A binder for the YbjN domain-containing protein from Bacteroidota faces a chemically mixed surface. Nonpolar side chains lie among charged groups and exposed backbone, and covering them means displacing water from polar neighbors that then need new partners.

Target sequence: MTSIETVKQYIRHLCADIGVNADDIYNEQTGAWYFVQGSSTIEVFLTAQKNPEQEQQIFIRCMSPLCAIPRDIPKQFMLYKTALAINATYLGYKLTADESRGILCAVTERNIEGMDYTEMINLIRDLGFWAGKLDLFLKKEMLAS

Starting minibinder, 78 residues: MSEFEEILKKFKPKSFIQLLASLARKGELTEEGKEFVAKHPERFIELYEKHKDEPNPNKVSASLMKEFGPEIFALAER

Predicted structure:
């Protein structure tokens, strides 16, 4: 059984393996651990999902900022259309708009129930790999200058 | 071009330059980010000297995040 505390232990273990203290990359205001892989920042946090009559389900969520959402409506439409096409084509992540920050993000998550350490590491590392690819692709596709 | 780019050419720390080059490549510093680095070259050199021998980019990032918060990552975003 995988609890919130077990996931925090996994995060501390990962941090030790990469030579950093987990407390040094944790931000209390956002509730996230901030990892760096290549050119990508990966924000890792735990979040709950429930309705009033069901048990709370805890997810680990990983987010990596990709680019700003253009204010120009035709460019914004093309970005969203491209993001939806990518979501239809590729597996293991999704492109989402973070309205509060005005950015497009690559996101992945899973229920922590039954998750082991290797599965958590792969979730984080795979997102970092794809975020790097997506960052370059979206910059070329949108021609933002 | 910018004083930031000249500083990067002059200083070649494995981890700090790689982190900053990574941020710059993302599109790369905002105009505000470029202006910050250009206006405070002594502070930027101080950060370089602090981290120049640190090969672990997560330790450099952790140090920068402690001092500036997660806003340090936004210097490269729009």
């Amino acid at each position: 059984m995988t609890s919130i505390e077990t996931v925090k232990q996994y995060i501390r273990h990962l941090c030790a393996d990469i030579g950093v203290n987990a407390d040094d990359i944790y931000n209390e205001q956002t509730g996230a651990w901030y990892f760096v892989q290549g050119s990508s920042t990966i924000e890792v946090f735990l979040t709950a999902q429930k309705n009033p009559e069901q048990e709370q389900q805890i997810f680990i969520r990983c987010m990596s900022p990709l680019c700003a959402i253009p204010r120009d409506i035709p460019k914004q439409f093309m970005l969203y259309k491209t993001a939806l096409a990518i979501n239809a084509t590729y597996l293991g992540y999704k492109l989402t708009a973070d309205e509060s920050r005005g950015i497009l993000c690559a996101v992945t998550e899973r229920n922590i129930e039954g998750m082991d350490y290797t599965e958590m590491i792969n979730l984080i590392r795979d997102l970092g790999f794809w975020a790097g690819k997506l960052d370059l692709f979206l910059k070329k596709e949108m021609l933002a200058s | 071009m910018s004083e930031f780019e000249e500083i990067l050419k002059k200083f070649k720390p494995k981890s700090f330059i790689q982190l900053l080059a990574s941020l710059a490549r993302k599109g790369e510093l905002t105009e505000e980010g470029k202006e910050f680095v250009a206006k405070h070259p002594e502070r930027f050199i101080e950060l370089y000297e602090k981290h120049k021998d640190e090969p672990n980019p997560n330790k450099v990032s952790a140090s920068l995040m402690k001092e500036f918060g997660p806003e340090i990552f936004a210097l490269a975003e729009r």

All structures and binding effects described here are computed estimates that experiments would have to confirm. Each variant is built on, and compared with, the best design so far, called the incumbent. Residues belong to the binder unless identified as the target's.

## Variant 1: N56D and N58V

Combining N56D in a loop with N58V in helix 5 likely disfavors complex formation. Two amides give way to an acid and a branched hydrocarbon, but neither design can be placed reliably on the target, so contacts cannot explain the decline.

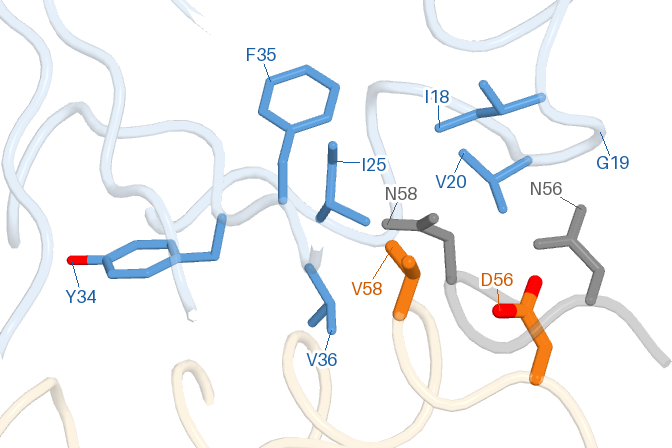
N58V and N56D near target I18, Y34 and V36, with old side chains gray, new ones orange and target residues blue. These views use one predicted model apiece and draw its polar contacts as dashes; the description keeps to bonds found in a majority of the models.

## Variant 2: S22L, N56K and R78V

With S22L in helix 2 and the loop substitutions N56K and R78V, the binder is predicted to bind about as before. Its placement remains uncertain, so little can be learned about these positions. The starting design stays the incumbent.

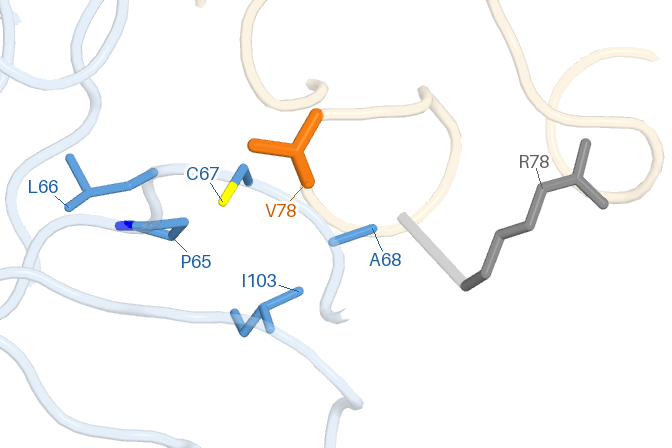
R78V near target P65, L66 and I103, with the old binder laid onto the new pose.

## Variant 3: S22N, S61N and E71R

If S22N, S61N and E71R are made, binding is likely to be far better. A defined complex emerges, in which N61 of helix 5 hydrogen-bonds to the backbone of target Y34 and rests against target V36. Asparagine plausibly reaches a strand that serine cannot. N22 in helix 2 only grazes target S39, and loop residue R71 has no lasting partner, but no substitution can be credited alone. All three are carried forward.

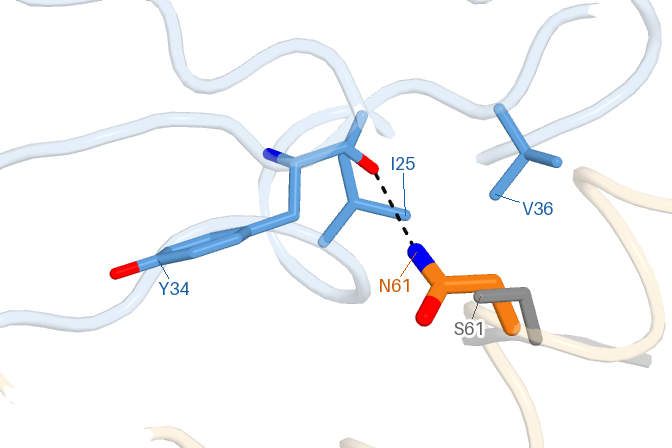
S61N beside target I25, Y34 and V36.

## Variant 4: E28K and N61A

The predicted effect of E28K with N61A is a large reduction in target engagement. Loop residue E28 lies against target P65 and near target E43, so reversing its charge might relieve repulsion. Alanine, however, cannot supply N61's hydrogen bond, which may be why the variant has no reliable placement.

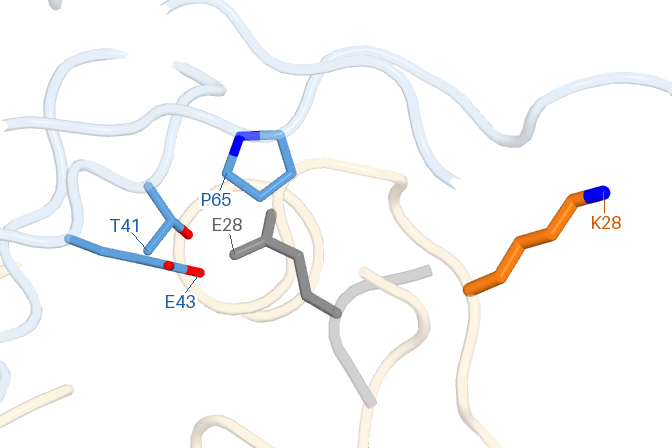
E28K near target T41, E43 and P65, with the variant laid onto the earlier pose.

## Variant 5: R25Q and N58S

Together, R25Q and N58S likely disfavor complex formation strongly. In the incumbent, R25 of helix 2 forms a salt bridge with target D135, while N58 fits against target I18 and V36 and hydrogen-bonds to the latter's backbone. Glutamine lacks the charge and serine the reach, and either loss could account for the now uncertain binding mode.

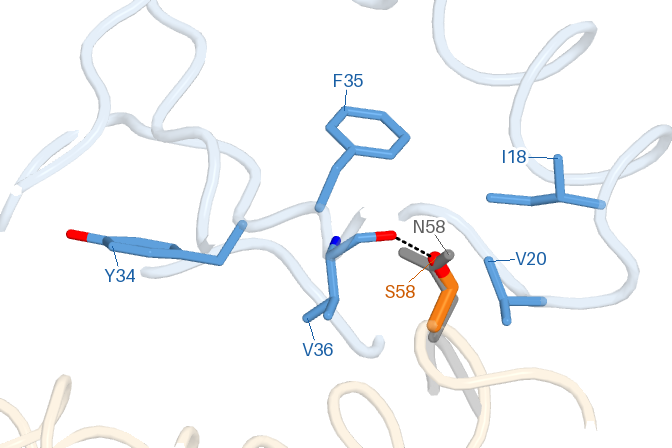
N58S beside target I18, V20 and V36.

## Variant 6: K14G and P70I

Once the loop substitutions K14G and P70I are introduced, the binder is expected to bind much more tightly. P70 only brushes target Q29, and neither new residue keeps a target contact. Elsewhere, N22 settles against target S39 and K26 leaves target P65. These small changes do not explain the gain, which may reflect altered loop geometry. Both substitutions are kept.

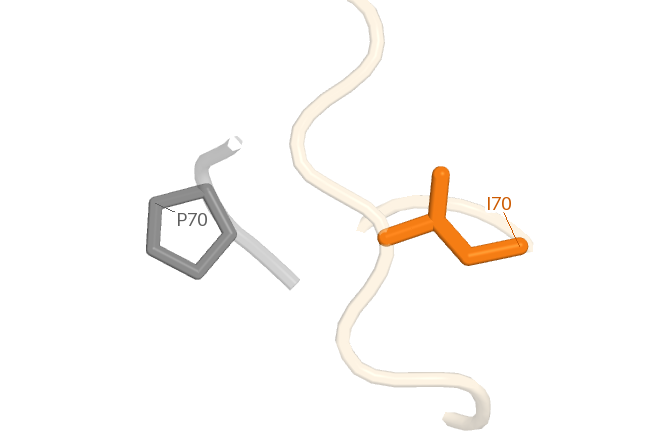
P70I, with the old binder laid onto the new pose and no target residue close enough to draw.

## Variant 7: R25H and A62P

If R25H and A62P are made, binding is likely to be far poorer. H25 still touches target K139 but loses arginine's salt bridge to target D135. Position 62 moves from target V20 to target D24 and I25, and proline may also distort helix 5.

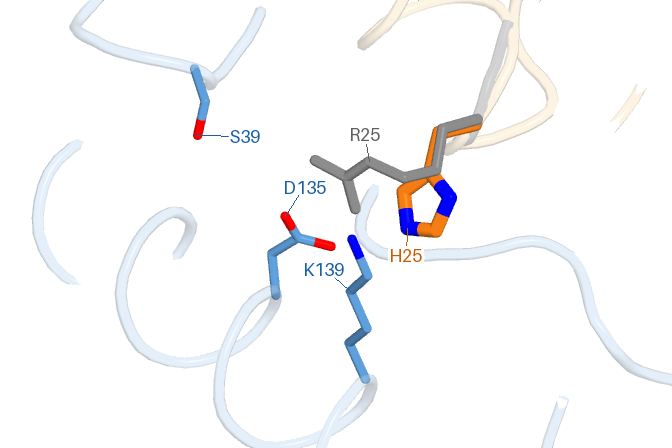
R25H beside target S39, D135 and K139.

## Variant 8: K59Q and R78W

With K59Q and R78W, modelled engagement falls far below the incumbent's. In helix 5, Q59 exchanges packing against target G19 for a hydrogen bond to its backbone. Terminal R78 pairs with target E43 and lies against target T30 and F45, whereas uncharged W78 merely skims target A68. The binder shifts, giving up packing with target V20 and K139 and the contact between L19 and target V36.

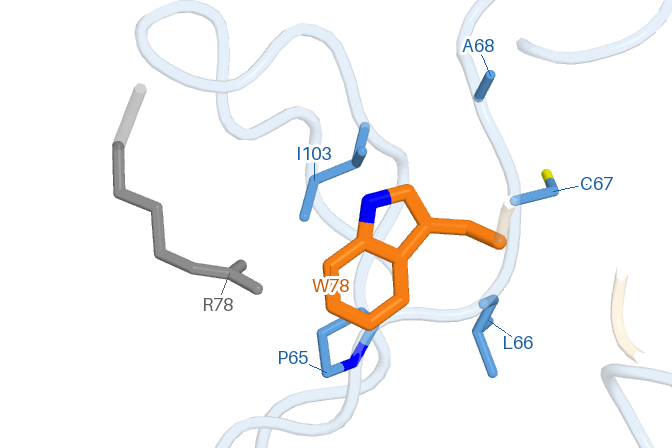
R78W near target P65, A68 and I103, with the old binder laid onto the new pose.

## Variant 9: P57V and N58F

Pairing P57V with N58F likely carries a large penalty for complex formation. Both original helix 5 residues sit against target V36, and the variant has no dependable pose. Phenylalanine might suit such nonpolar surroundings, but it cannot reproduce N58's hydrogen bond and may be too bulky.

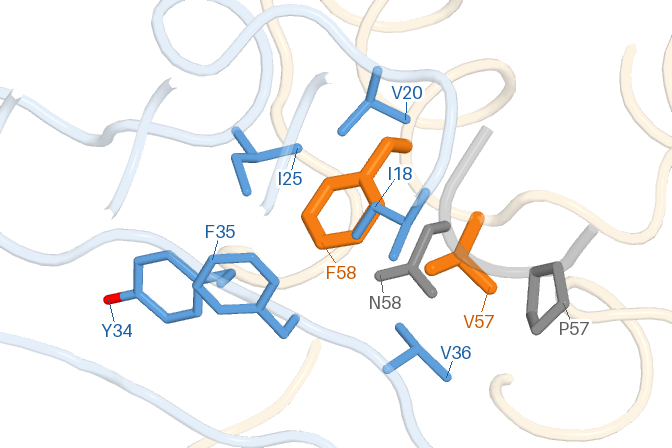
N58F and P57V near target I18 and V36, with the variant laid onto the earlier pose.

## Variant 10: N61F and A74E

Given N61F and A74E, the binder is predicted to bind much more loosely. F61 contacts target Y34 and V36 but forfeits the backbone hydrogen bond, suggesting that packing is a poor replacement. Loop residue A74 touches target R101, whereas E74 holds no contact despite its complementary charge.

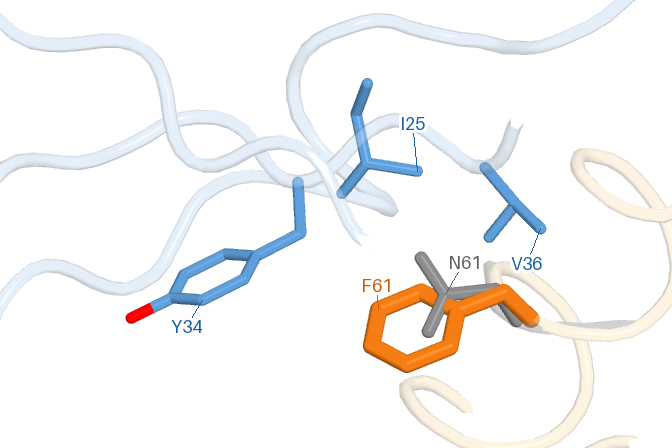
N61F beside target I25, Y34 and V36.

## Variant 11: G33E and F36K

If G33E and F36K are made in helix 3, binding is likely to be better. Neither position engages the target steadily, before or after, so the effect is probably indirect. R71 now hydrogen-bonds to target T41, leans on target Y34 and bonds through its own backbone to target N27, while R25 stops packing against target K139. This variant becomes the incumbent.

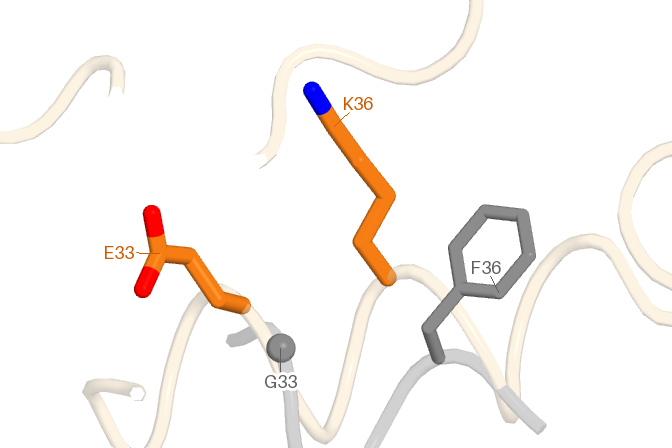
G33E and F36K, with no target residue close enough to draw.

## Variant 12: K26F and N61Y

The computed effect of K26F with N61Y is sharply reduced engagement. K26 in helix 2 normally pairs with target D135, hydrogen-bonds to the backbone of target S39 and lies along target L66. The variant cannot be placed with confidence, perhaps because aromatic rings do not reproduce the polar contacts of K26 and N61.

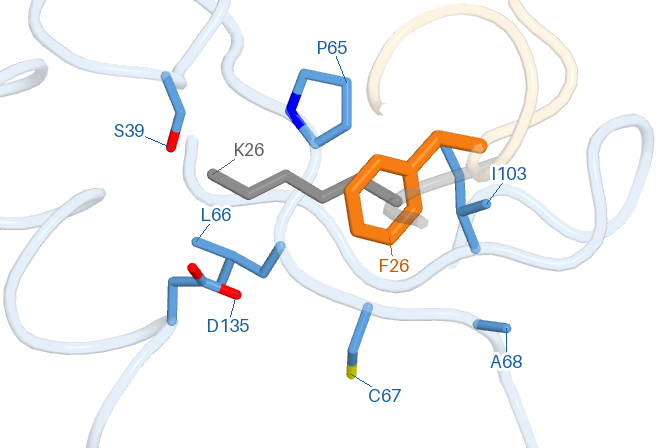
K26F near target S39, L66 and D135.

## Variant 13: F16L and A76P

F16L in helix 2, together with A76P in the terminal loop, likely disfavors complex formation. Neither position has a persistent target contact in either design, but R78 loses its packing against target T30. Proline may restrict the tail, or the smaller leucine may loosen the binder's fold.

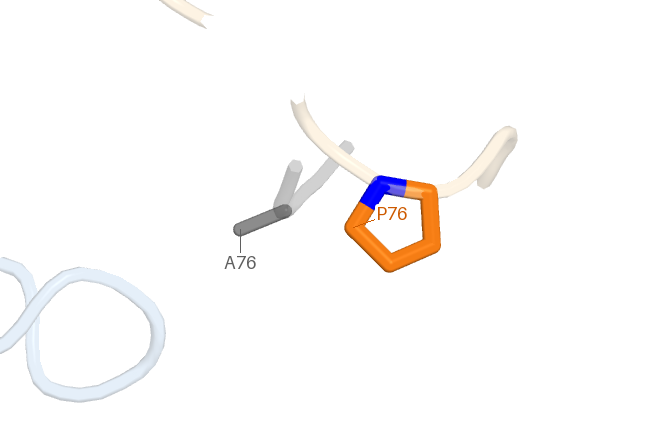
A76P, with the old binder laid onto the new pose and no target residue close enough to draw.

## Variant 14: K26E and K59R

With K26E and K59R in place, the binder is expected to hold the target far more loosely. No clear binding mode survives. K59R conserves the charge beside target G19, while K26E puts an acid where lysine pairs with target D135, making repulsion a plausible cause.

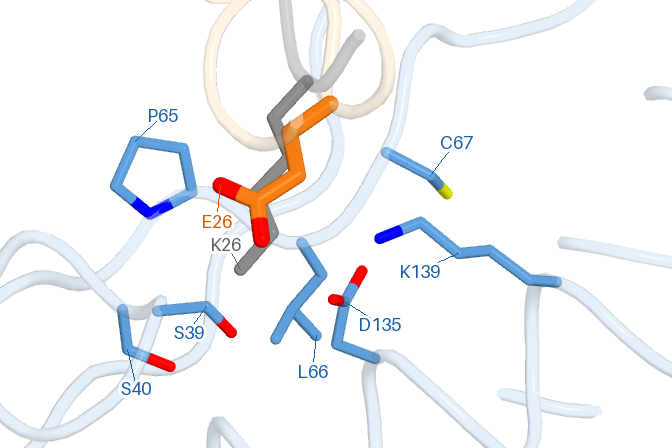
K26E near target S39, D135 and K139.

## Variant 15: L75F and R78L

If L75F and R78L are made in the terminal loop, binding is likely to be much poorer. L75 makes only glancing contacts, but R78 hydrogen-bonds to target Y34 and the backbone of target T30, besides pairing with target E43. Leucine's side chain offers none of this chemistry, and neither new residue stays on the target.

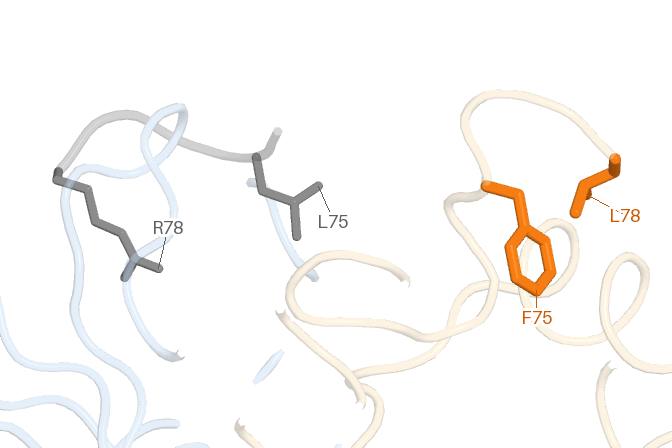
R78L and L75F, with the old binder laid onto the new pose and no target residue close enough to draw.

## Variant 16: G27Y and K59R

G27Y with K59R greatly reduces predicted engagement. Loop residue G27 scarcely reaches target I103, whereas Y27 hydrogen-bonds to target E43 and meets target P65. R59 adds a hydrogen bond to the backbone of target G19 and packing with target V20. However, R71 loses its hold on target N27, Y34 and T41, which may outweigh these local gains.

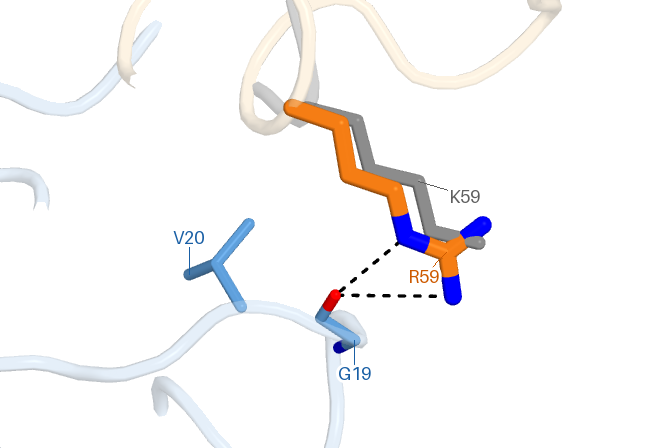
K59R beside target G19 and V20.

## What the target wants

The best design overall is variant 11, which carries K14G, S22N, G33E, F36K, S61N, P70I and E71R and is predicted to bind far better than the start.

Final sequence: MSEFEEILKKFKPGSFIQLLANLARKGELTEEEKEKVAKHPERFIELYEKHKDEPNPNKVNASLMKEFGIRIFALAER

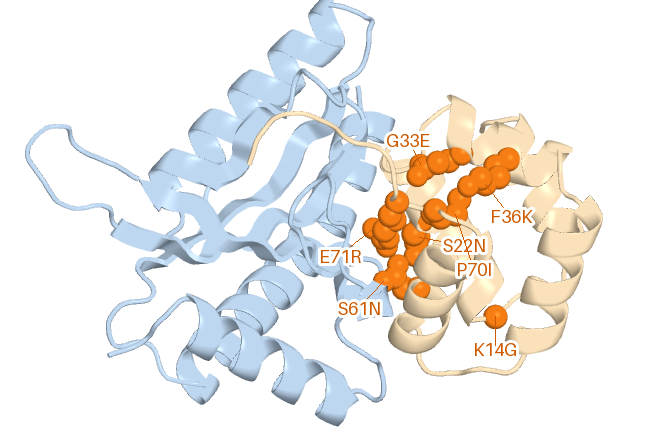
The whole final complex, with the target pale blue, the binder pale orange and side chains that differ from the start as orange spheres.

The predictions favor compact amides at binder positions 58 and 61, hydrogen-bonded to the backbone of target V36 and Y34. Around them, nonpolar L19, P57, A62 and M65 cover target V20, I25, Y26, Y34 and V36. They also favor positive side chains facing acids: R25 and K26 at target D135, K66 at target D24, and R78 at target E43. R71 adds hydrogen bonds to target N27 and T41.

Because substitutions come in groups, these individual roles remain inferences. The models nevertheless argue against shrinking either asparagine or making it aromatic, removing the positive charge at 25, 26 or 78, introducing proline at 62 or 76, and adding contacts at the expense of established polar ones.